# Fifteen-residue loops and framework faces: a nanobody against an RlpA family protein

The binder covered a surface made almost entirely of loops on its target, a septal ring lytic transglycosylase RlpA family protein from Methylocella sp. One stretch ran from Ser29 to Gly36, another included Arg49, Thr50 and Phe53, and a third carried Asp74, Arg75, Phe78 and Lys80. All structures and outcomes described here were computed, with binding judged from predicted complexes rather than measured.

Target sequence: MMSPASVVYADALAGITDEFAVTASYYSSGKVTANGEAFDPDGFTAASRTMPFGTRLALRNPATGRTVVVRVNDRGPFIKGRDLDLARGAAEALGMIEAGVVSLKVARADAPAGRKLAAK

Starting nanobody: QVQLVETGGGLVQAGGSLRLSCAASGNTISTYNVGWYRQAPGKQRELVAAILRDGSTYYADSVQGRFTISRDNAKNAVYLQMNSLTPEDTAVYFCNAFLGSGDDGPGGREYWGQGTQVTVSS

The two are predicted to dock like this:
Amino acid sequence: MMSPASVVYADALAGITDEFAVTASYYSSGKVTANGEAFDPDGFTAASRTMPFGTRLALRNPATGRTVVVRVNDRGPFIKGRDLDLARGAAEALGMIEAGVVSLKVARADAPAGRKLAAK
Amino acid sequence: QVQLVETGGGLVQAGGSLRLSCAASGNTISTYNVGWYRQAPGKQRELVAAILRDGSTYYADSVQGRFTISRDNAKNAVYLQMNSLTPEDTAVYFCNAFLGSGDDGPGGREYWGQGTQVTVSS
């Protein structure tokens, strides 16, 4: 039996190179996100203090090697040292549920791939 | 439906102070979490400070100790007191009101003002 979300996203995002680190946690409760959507705790969405709604982020968990793509649809967290909160579904696909808070590698999925590497 | 209007921007010398105001109409500002964001030319927009519905506050590291966010429910406004300004604080400042997934409230969930320019000369 395939794990459809984590396998597909990991393969599609292989080779993304311009990454930065974030400290992420996850959440599974709430009703309506800041952009007006019904919150789906099993979905692939994220809360960010600063990123525009609709921003897609490729997230890689170095501890598990898993990668997902999430879409920003919410605001927060408002906690020093935390940069991103994931819906539980994305956190589960990344294999971070037991750890709870992890450092992830992040690239914007809608950013141009391979920028600055091709000319050098 | 809430409408937000920022005032209080302008030109100030380094070391100076400004007080930004975000006045709300159409609904009570304390219904929402409120943030001040800024965007300088060529840079990404960043959150500067926030005051949540419960009164708790958040500050970016770059402004901690220099900026103070506050809410005045009688005036239906949120303020950003900015002290010890430096040229790196030069930006357009935007007020944002929002409700997140943990907040009960009306169907409209996020609103922005048009922004106010802050320019700090050296």

Residues are numbered sequentially along each chain, not by an antibody scheme. In the starting model, the binder's Leu47, Ala50, Leu52, Tyr58 and Phe98 gathered around the target's Phe78. Binder Tyr37 hydrogen-bonded to the backbone of target Arg49, and binder Asp61, Asp104 and Glu110 formed salt bridges with target Lys80, Lys31 and Arg75, respectively. Each mutant was built from and compared with the parent sequence, meaning the best design up to that point.

## 1. p.Ser101Tyr

Placing tyrosine at position 101 of the binder's CDR3 made binding less likely, by the model. The serine had nestled against the target's Gly30, Thr33 and Phe39. Its backbone hydrogen-bonded to the backbone of Lys31 and Val32, and both its backbone and its hydroxyl bonded to Asp74.

With tyrosine, the complex could not be modelled reliably. Tyrosine also has a hydroxyl, but carries it at the far end of a ring, probably too far out to serve the same partner. The mutation was dropped.

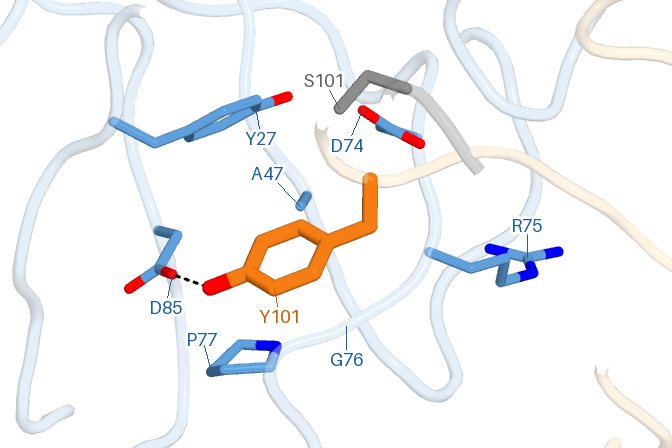
Close-up of p.Ser101Tyr, with the old side chain in gray, the new one in orange and target residues, including Tyr27, Asp74 and Arg75, in blue. Here and below, any dashes link polar atoms that lie close in one sampled model; some don't hold up in repeat predictions, and the text doesn't count them.

## 2. p.Ser101Gln

Glutamine at the same position was also predicted to be less likely to bind, and it gave no dependable placement on the target. An amide is flexible and hydrogen-bonds well, so polarity alone was evidently not enough. The site beside target Asp74 seemed to call for a short side chain, and serine stayed.

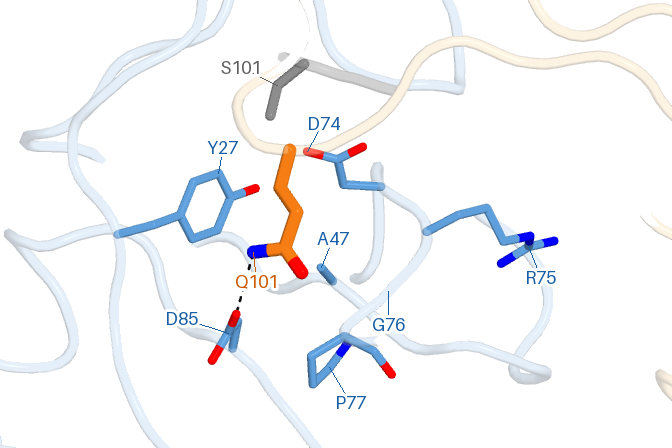
Close-up of p.Ser101Gln with target Tyr27, Asp74, Arg75 and Asp85.

## 3. p.Tyr59Thr

Exchanging this CDR2 tyrosine for threonine left the modelled likelihood of binding about the same. Binder residue 59 hydrogen-bonded to the target's Lys80 through its backbone, both before and after. A main-chain bond can survive a change of side chain, which probably explains why the ring was dispensable. With nothing gained, the parent sequence kept Tyr59.

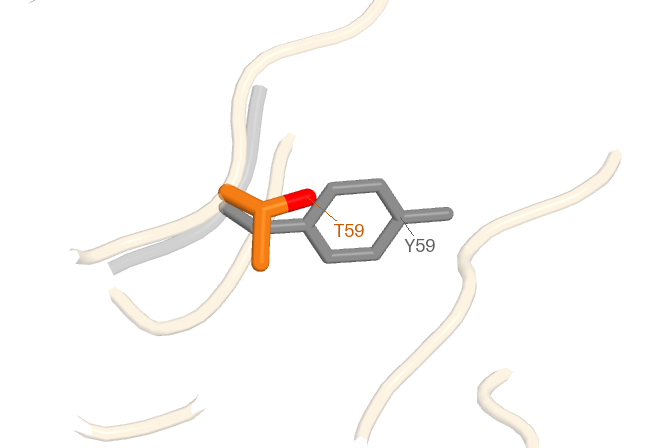
Close-up of p.Tyr59Thr, with no target residue near enough to be drawn.

## 4. p.Leu99Glu + p.Ser101Phe

This pair of CDR3 mutations made the nanobody far less likely to bind, by the model. Leu99 had only grazed the target's Thr33 and Ala34, while Ser101 had held its hydrogen-bond network. The mutant's position on the target was too uncertain to reveal new contacts.

Phenylalanine added bulk and removed the hydroxyl, and glutamate put a charge where a hydrophobic residue had been. The earlier mutants cast suspicion on position 101, but the two effects could not be separated. Neither mutation was kept.

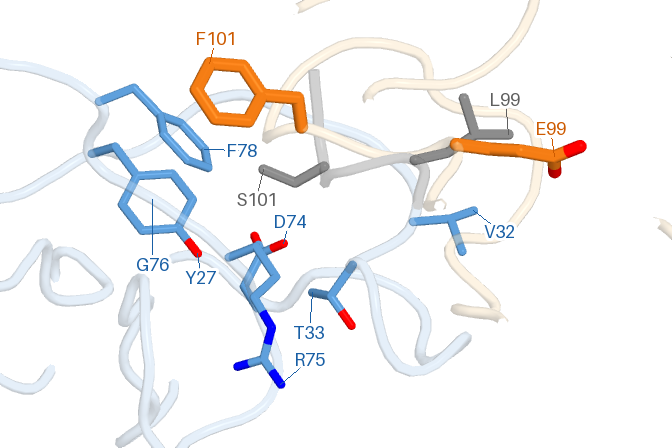
Close-up of p.Leu99Glu + p.Ser101Phe laid onto the parent's pose, with target Val32, Thr33, Asp74 and Phe78.

## 5. p.Leu99Ile + p.Gly105Gln

The model rated this double CDR3 mutant more likely to bind. Ile99 brushed the target's Thr33 and Ala34 just as leucine had, and position 105 made no lasting contact as either glycine or glutamine.

These contacts did not explain the gain. A β-branched isoleucine and the removal of a glycine can each restrict a backbone, so the loop may have been steadied, although this mutant could not show which change mattered. Both entered the parent sequence.

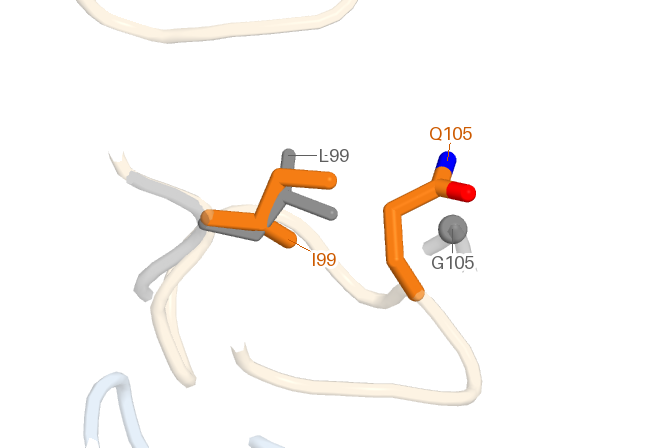
Close-up of p.Leu99Ile + p.Gly105Gln, with no target residue within drawing range.

## 6. p.Pro106Ser

Serine in place of the CDR3 proline made predicted binding far less likely. Pro106 had no consistent contact with the target, yet without it the model could not settle on a complex. Proline's ring restricts the backbone, and here it may have shaped a loop otherwise rich in glycine. The proline was retained.

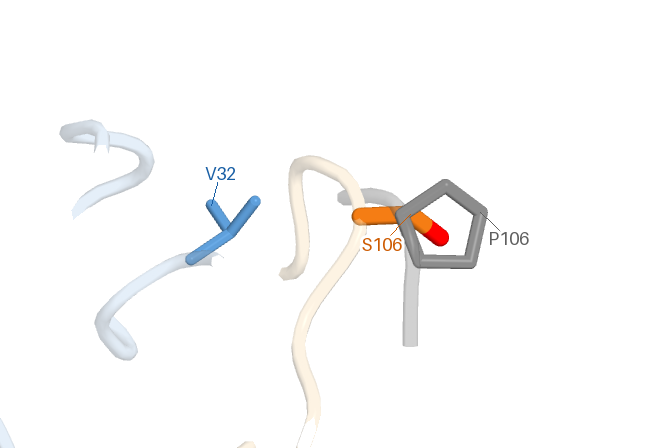
Close-up of p.Pro106Ser superimposed on the parent's pose, with target Val32.

## 7. p.Pro106Met

With methionine at this position, the nanobody was again far less likely to bind, by the model, and again no trustworthy arrangement emerged. A small polar residue and a longer hydrophobic one had now fared alike. That pointed to proline's backbone geometry as the missing property, and Pro106 remained.

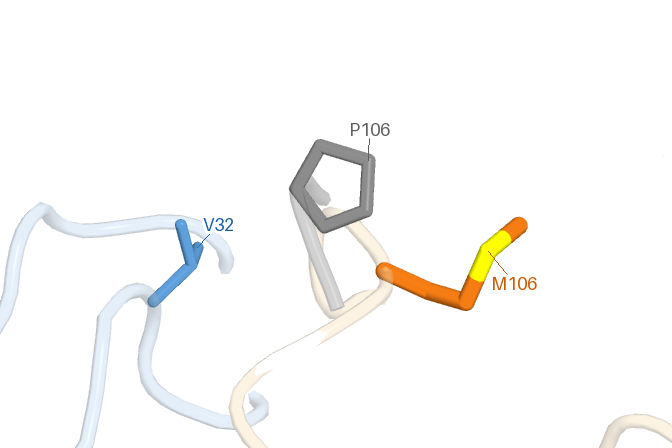
Close-up of p.Pro106Met placed on the parent's pose, with target Val32.

## 8. p.Glu110Trp

Tryptophan near the end of CDR3 left the mutant far less likely to bind in the prediction. Glu110 had rested against the target's Phe53 and formed a salt bridge with Arg75. The mutant could not be placed with confidence.

An indole might in principle stack with either residue, but it cannot balance arginine's charge and needs much more room. The lost charge, the added bulk or both could have been responsible. Glutamate was kept.

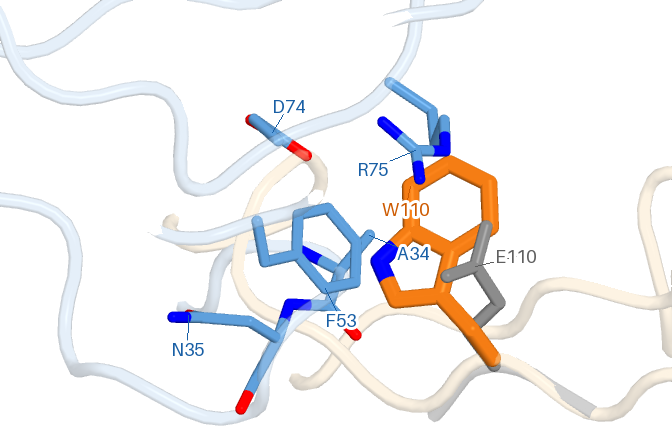
Close-up of p.Glu110Trp laid onto the parent's pose, with target Ala34, Phe53 and Arg75.

## 9. p.Gly108Ser

Adding a small side chain at this CDR3 position made binding less likely, by the model. Gly108 had lightly touched the target's Val32, Thr33, Ala34 and Gly36, whereas serine made no stable contact. The neighbouring binder residue, Arg109, also lost a backbone-to-backbone hydrogen bond that it made with Ala34 in the parent sequence.

Glycine permits close approaches and unusual backbone angles, so serine may have nudged this segment away from the target. The mutation was discarded.

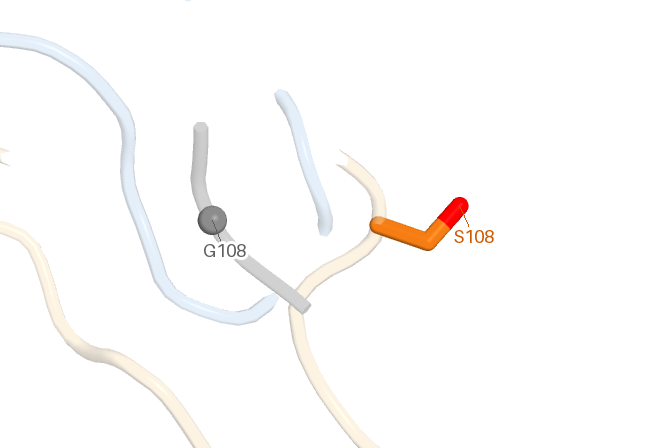
Close-up of p.Gly108Ser with the parent laid onto the mutant's pose and no target residue near enough to be drawn.

## 10. p.Ser101Asp

Aspartate at position 101 was computed to be far less likely to bind. In the parent sequence, the serine still bonded to the target's Val32 and Asp74, but the mutant yielded no reliable complex.

Although fairly short, aspartate would bring a negative charge up to Asp74, replacing a hydrogen-bond donor with a probable repulsion. Taken together, the substitutions suggested that this site needed a side chain that was both small and able to donate that bond. Ser101 stayed.

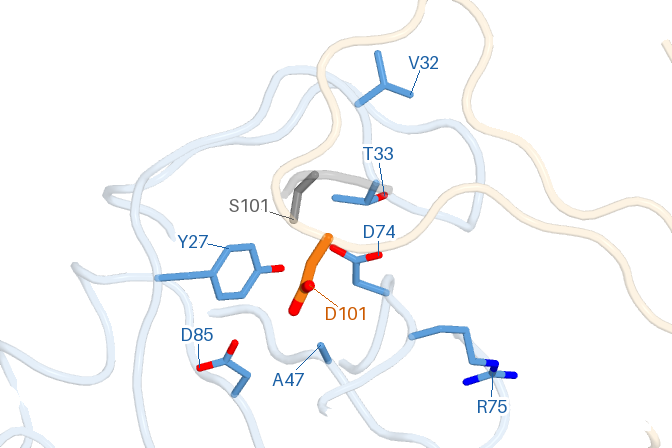
Close-up of p.Ser101Asp with target Tyr27, Val32, Thr33 and Asp74.

## 11. p.Gln105Asn

Shortening the binder's Gln105 to asparagine lowered the modelled likelihood of binding. Neither amide kept in contact with the target, but the backbone bond between binder Arg109 and target Ala34 disappeared, as it had with p.Gly108Ser. Asparagine has different backbone preferences from glutamine and may have altered the loop's path a few residues further on. Glutamine was retained.

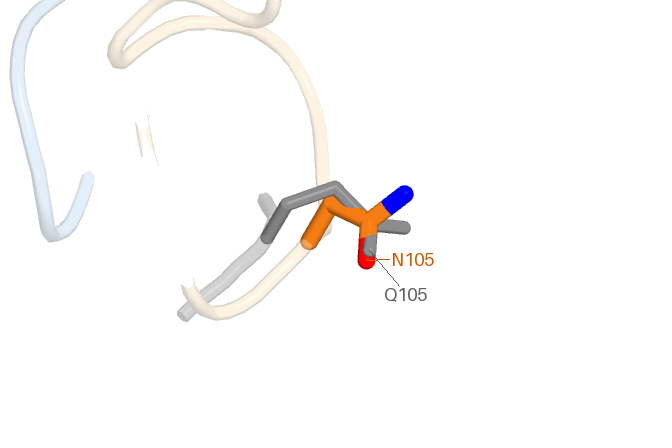
Close-up of p.Gln105Asn, with no target residue close enough to appear.

## 12. p.Phe98Thr

By the model, threonine near the start of CDR3 made the nanobody far less likely to bind. Phe98 had lain against the target's Arg75 and Phe78, and after the mutation the binding mode became uncertain. An aromatic ring suits both neighbours, offering a flat face to arginine and a nonpolar partner to phenylalanine. Small, polar threonine probably could not fill that space, and Phe98 was kept.

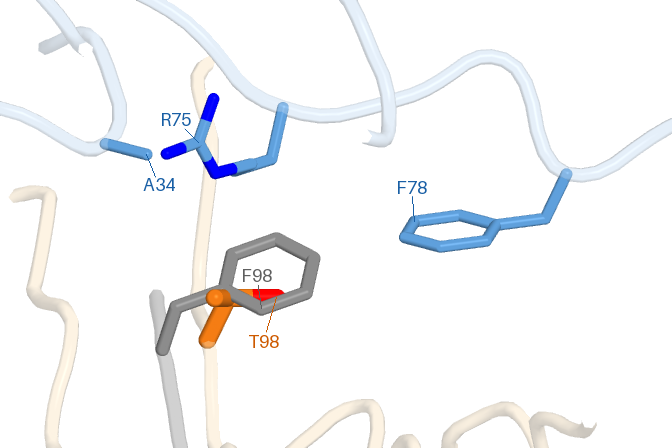
Close-up of p.Phe98Thr with target Ala34, Arg75 and Phe78.

## 13. p.Gly102Met

Methionine at CDR3 position 102 made the nanobody more likely to bind, by the model. The glycine had no regular contact with the target, whereas methionine reached Phe78 and packed against it. Next door, binder Ser101 gave up its packing against target Thr33.

A flexible, sulfur-containing side chain fits well along an aromatic ring, and the extra cover on Phe78 plausibly outweighed that loss. Met102 joined the parent sequence.

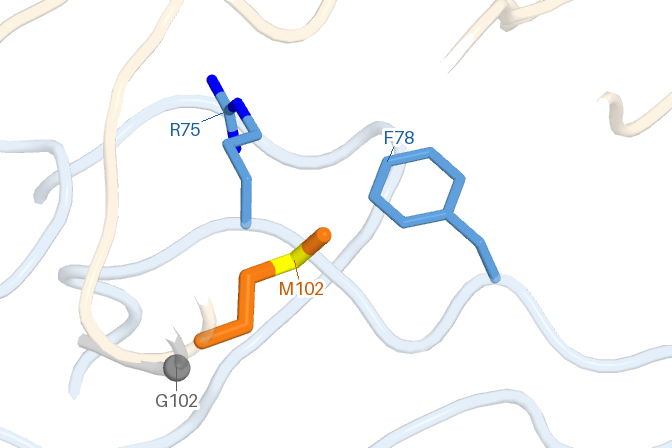
Close-up of p.Gly102Met with target Arg75 and Phe78.

## 14. p.Ile99Leu

Restoring the original leucine at position 99 made predicted binding less likely. Both residues only skimmed the target's Thr33 and Ala34. Elsewhere, binder Asp104 gained packing against target Lys31, while binder Tyr58 lost its packing against Lys80.

This reversal isolated one half of mutant 5 and showed that isoleucine was preferred, at least in this background. The local contacts did not say why, though an effect on loop shape would fit the distant shifts. Ile99 stayed.

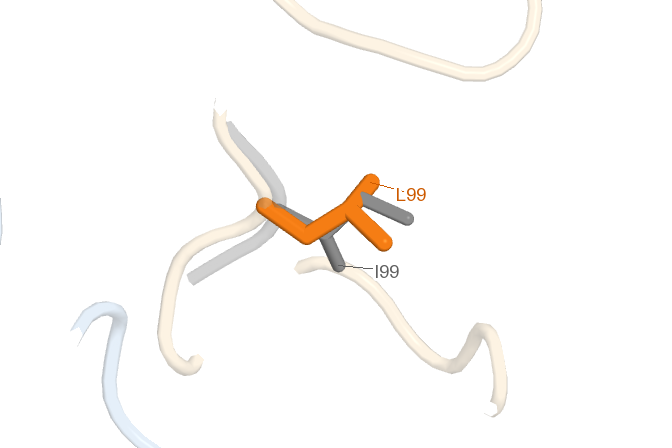
Close-up of p.Ile99Leu, with no target residue near enough to be shown.

## 15. p.Gly107Phe

The mutant with phenylalanine at CDR3 position 107 was more likely to bind, by the model. Like the glycine before it, Phe107 made only glancing contact with the target's Val32, so new packing did not account for the result. Replacing a glycine beside Pro106 may have narrowed the loop's range of shapes. The mutation was carried forward.

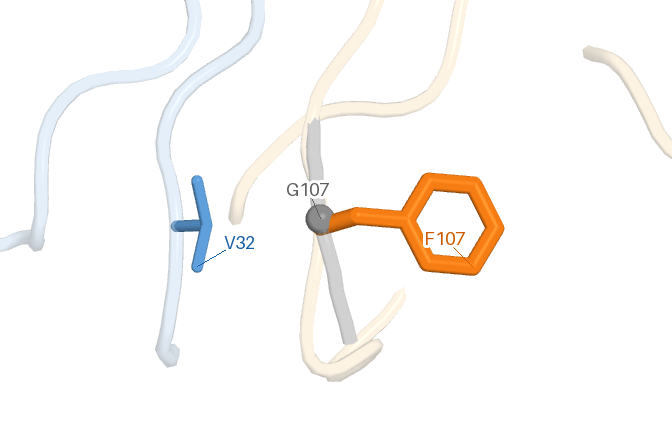
Close-up of p.Gly107Phe with target Val32.

## The resulting design and the target's preferences

The best design overall was mutant 15, which carried p.Leu99Ile + p.Gly102Met + p.Gly105Gln + p.Gly107Phe. It was far more likely to bind than the starting nanobody, by the model, and its interface was predicted with confidence.

Final nanobody: QVQLVETGGGLVQAGGSLRLSCAASGNTISTYNVGWYRQAPGKQRELVAAILRDGSTYYADSVQGRFTISRDNAKNAVYLQMNSLTPEDTAVYFCNAFIGSMDDQPFGREYWGQGTQVTVSS

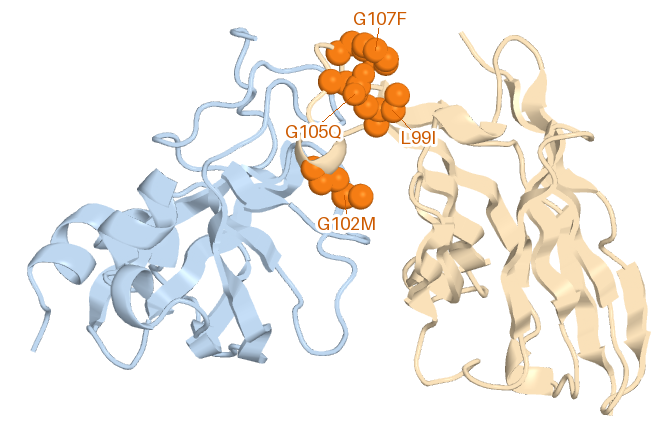
The whole final complex, with the target in pale blue, the binder in pale orange and side chains that differ from the start as orange spheres.

The predictions favored a binder that surrounded the target's Phe78 with nonpolar and aromatic side chains: Leu47, Ala50, Leu52, Tyr58, Phe98 and Met102. Around that core, binder Glu110 paired with target Arg75, Asp61 and Gln64 engaged Lys80, and Tyr37 met Arg49 and Thr50. Of these residues, only positions 98, 102 and 110 were varied. Binder Tyr59 reached Lys80 through its backbone and tolerated threonine.

Along CDR3, the model preferred a small hydroxyl-bearing residue at 101, facing target Asp74, and a loop that allowed backbone bonds from Ser101 to target Val32 and from Arg109 to target Ala34. Ile99, Gln105, Pro106, Phe107 and Gly108 were all favored despite little or no direct contact, possibly for their influence on loop shape. The changes to avoid, by these predictions, were bulk or negative charge at 101, a small polar residue at 98, trading the acid at 110 for a large ring, and replacing Pro106 or Gly108.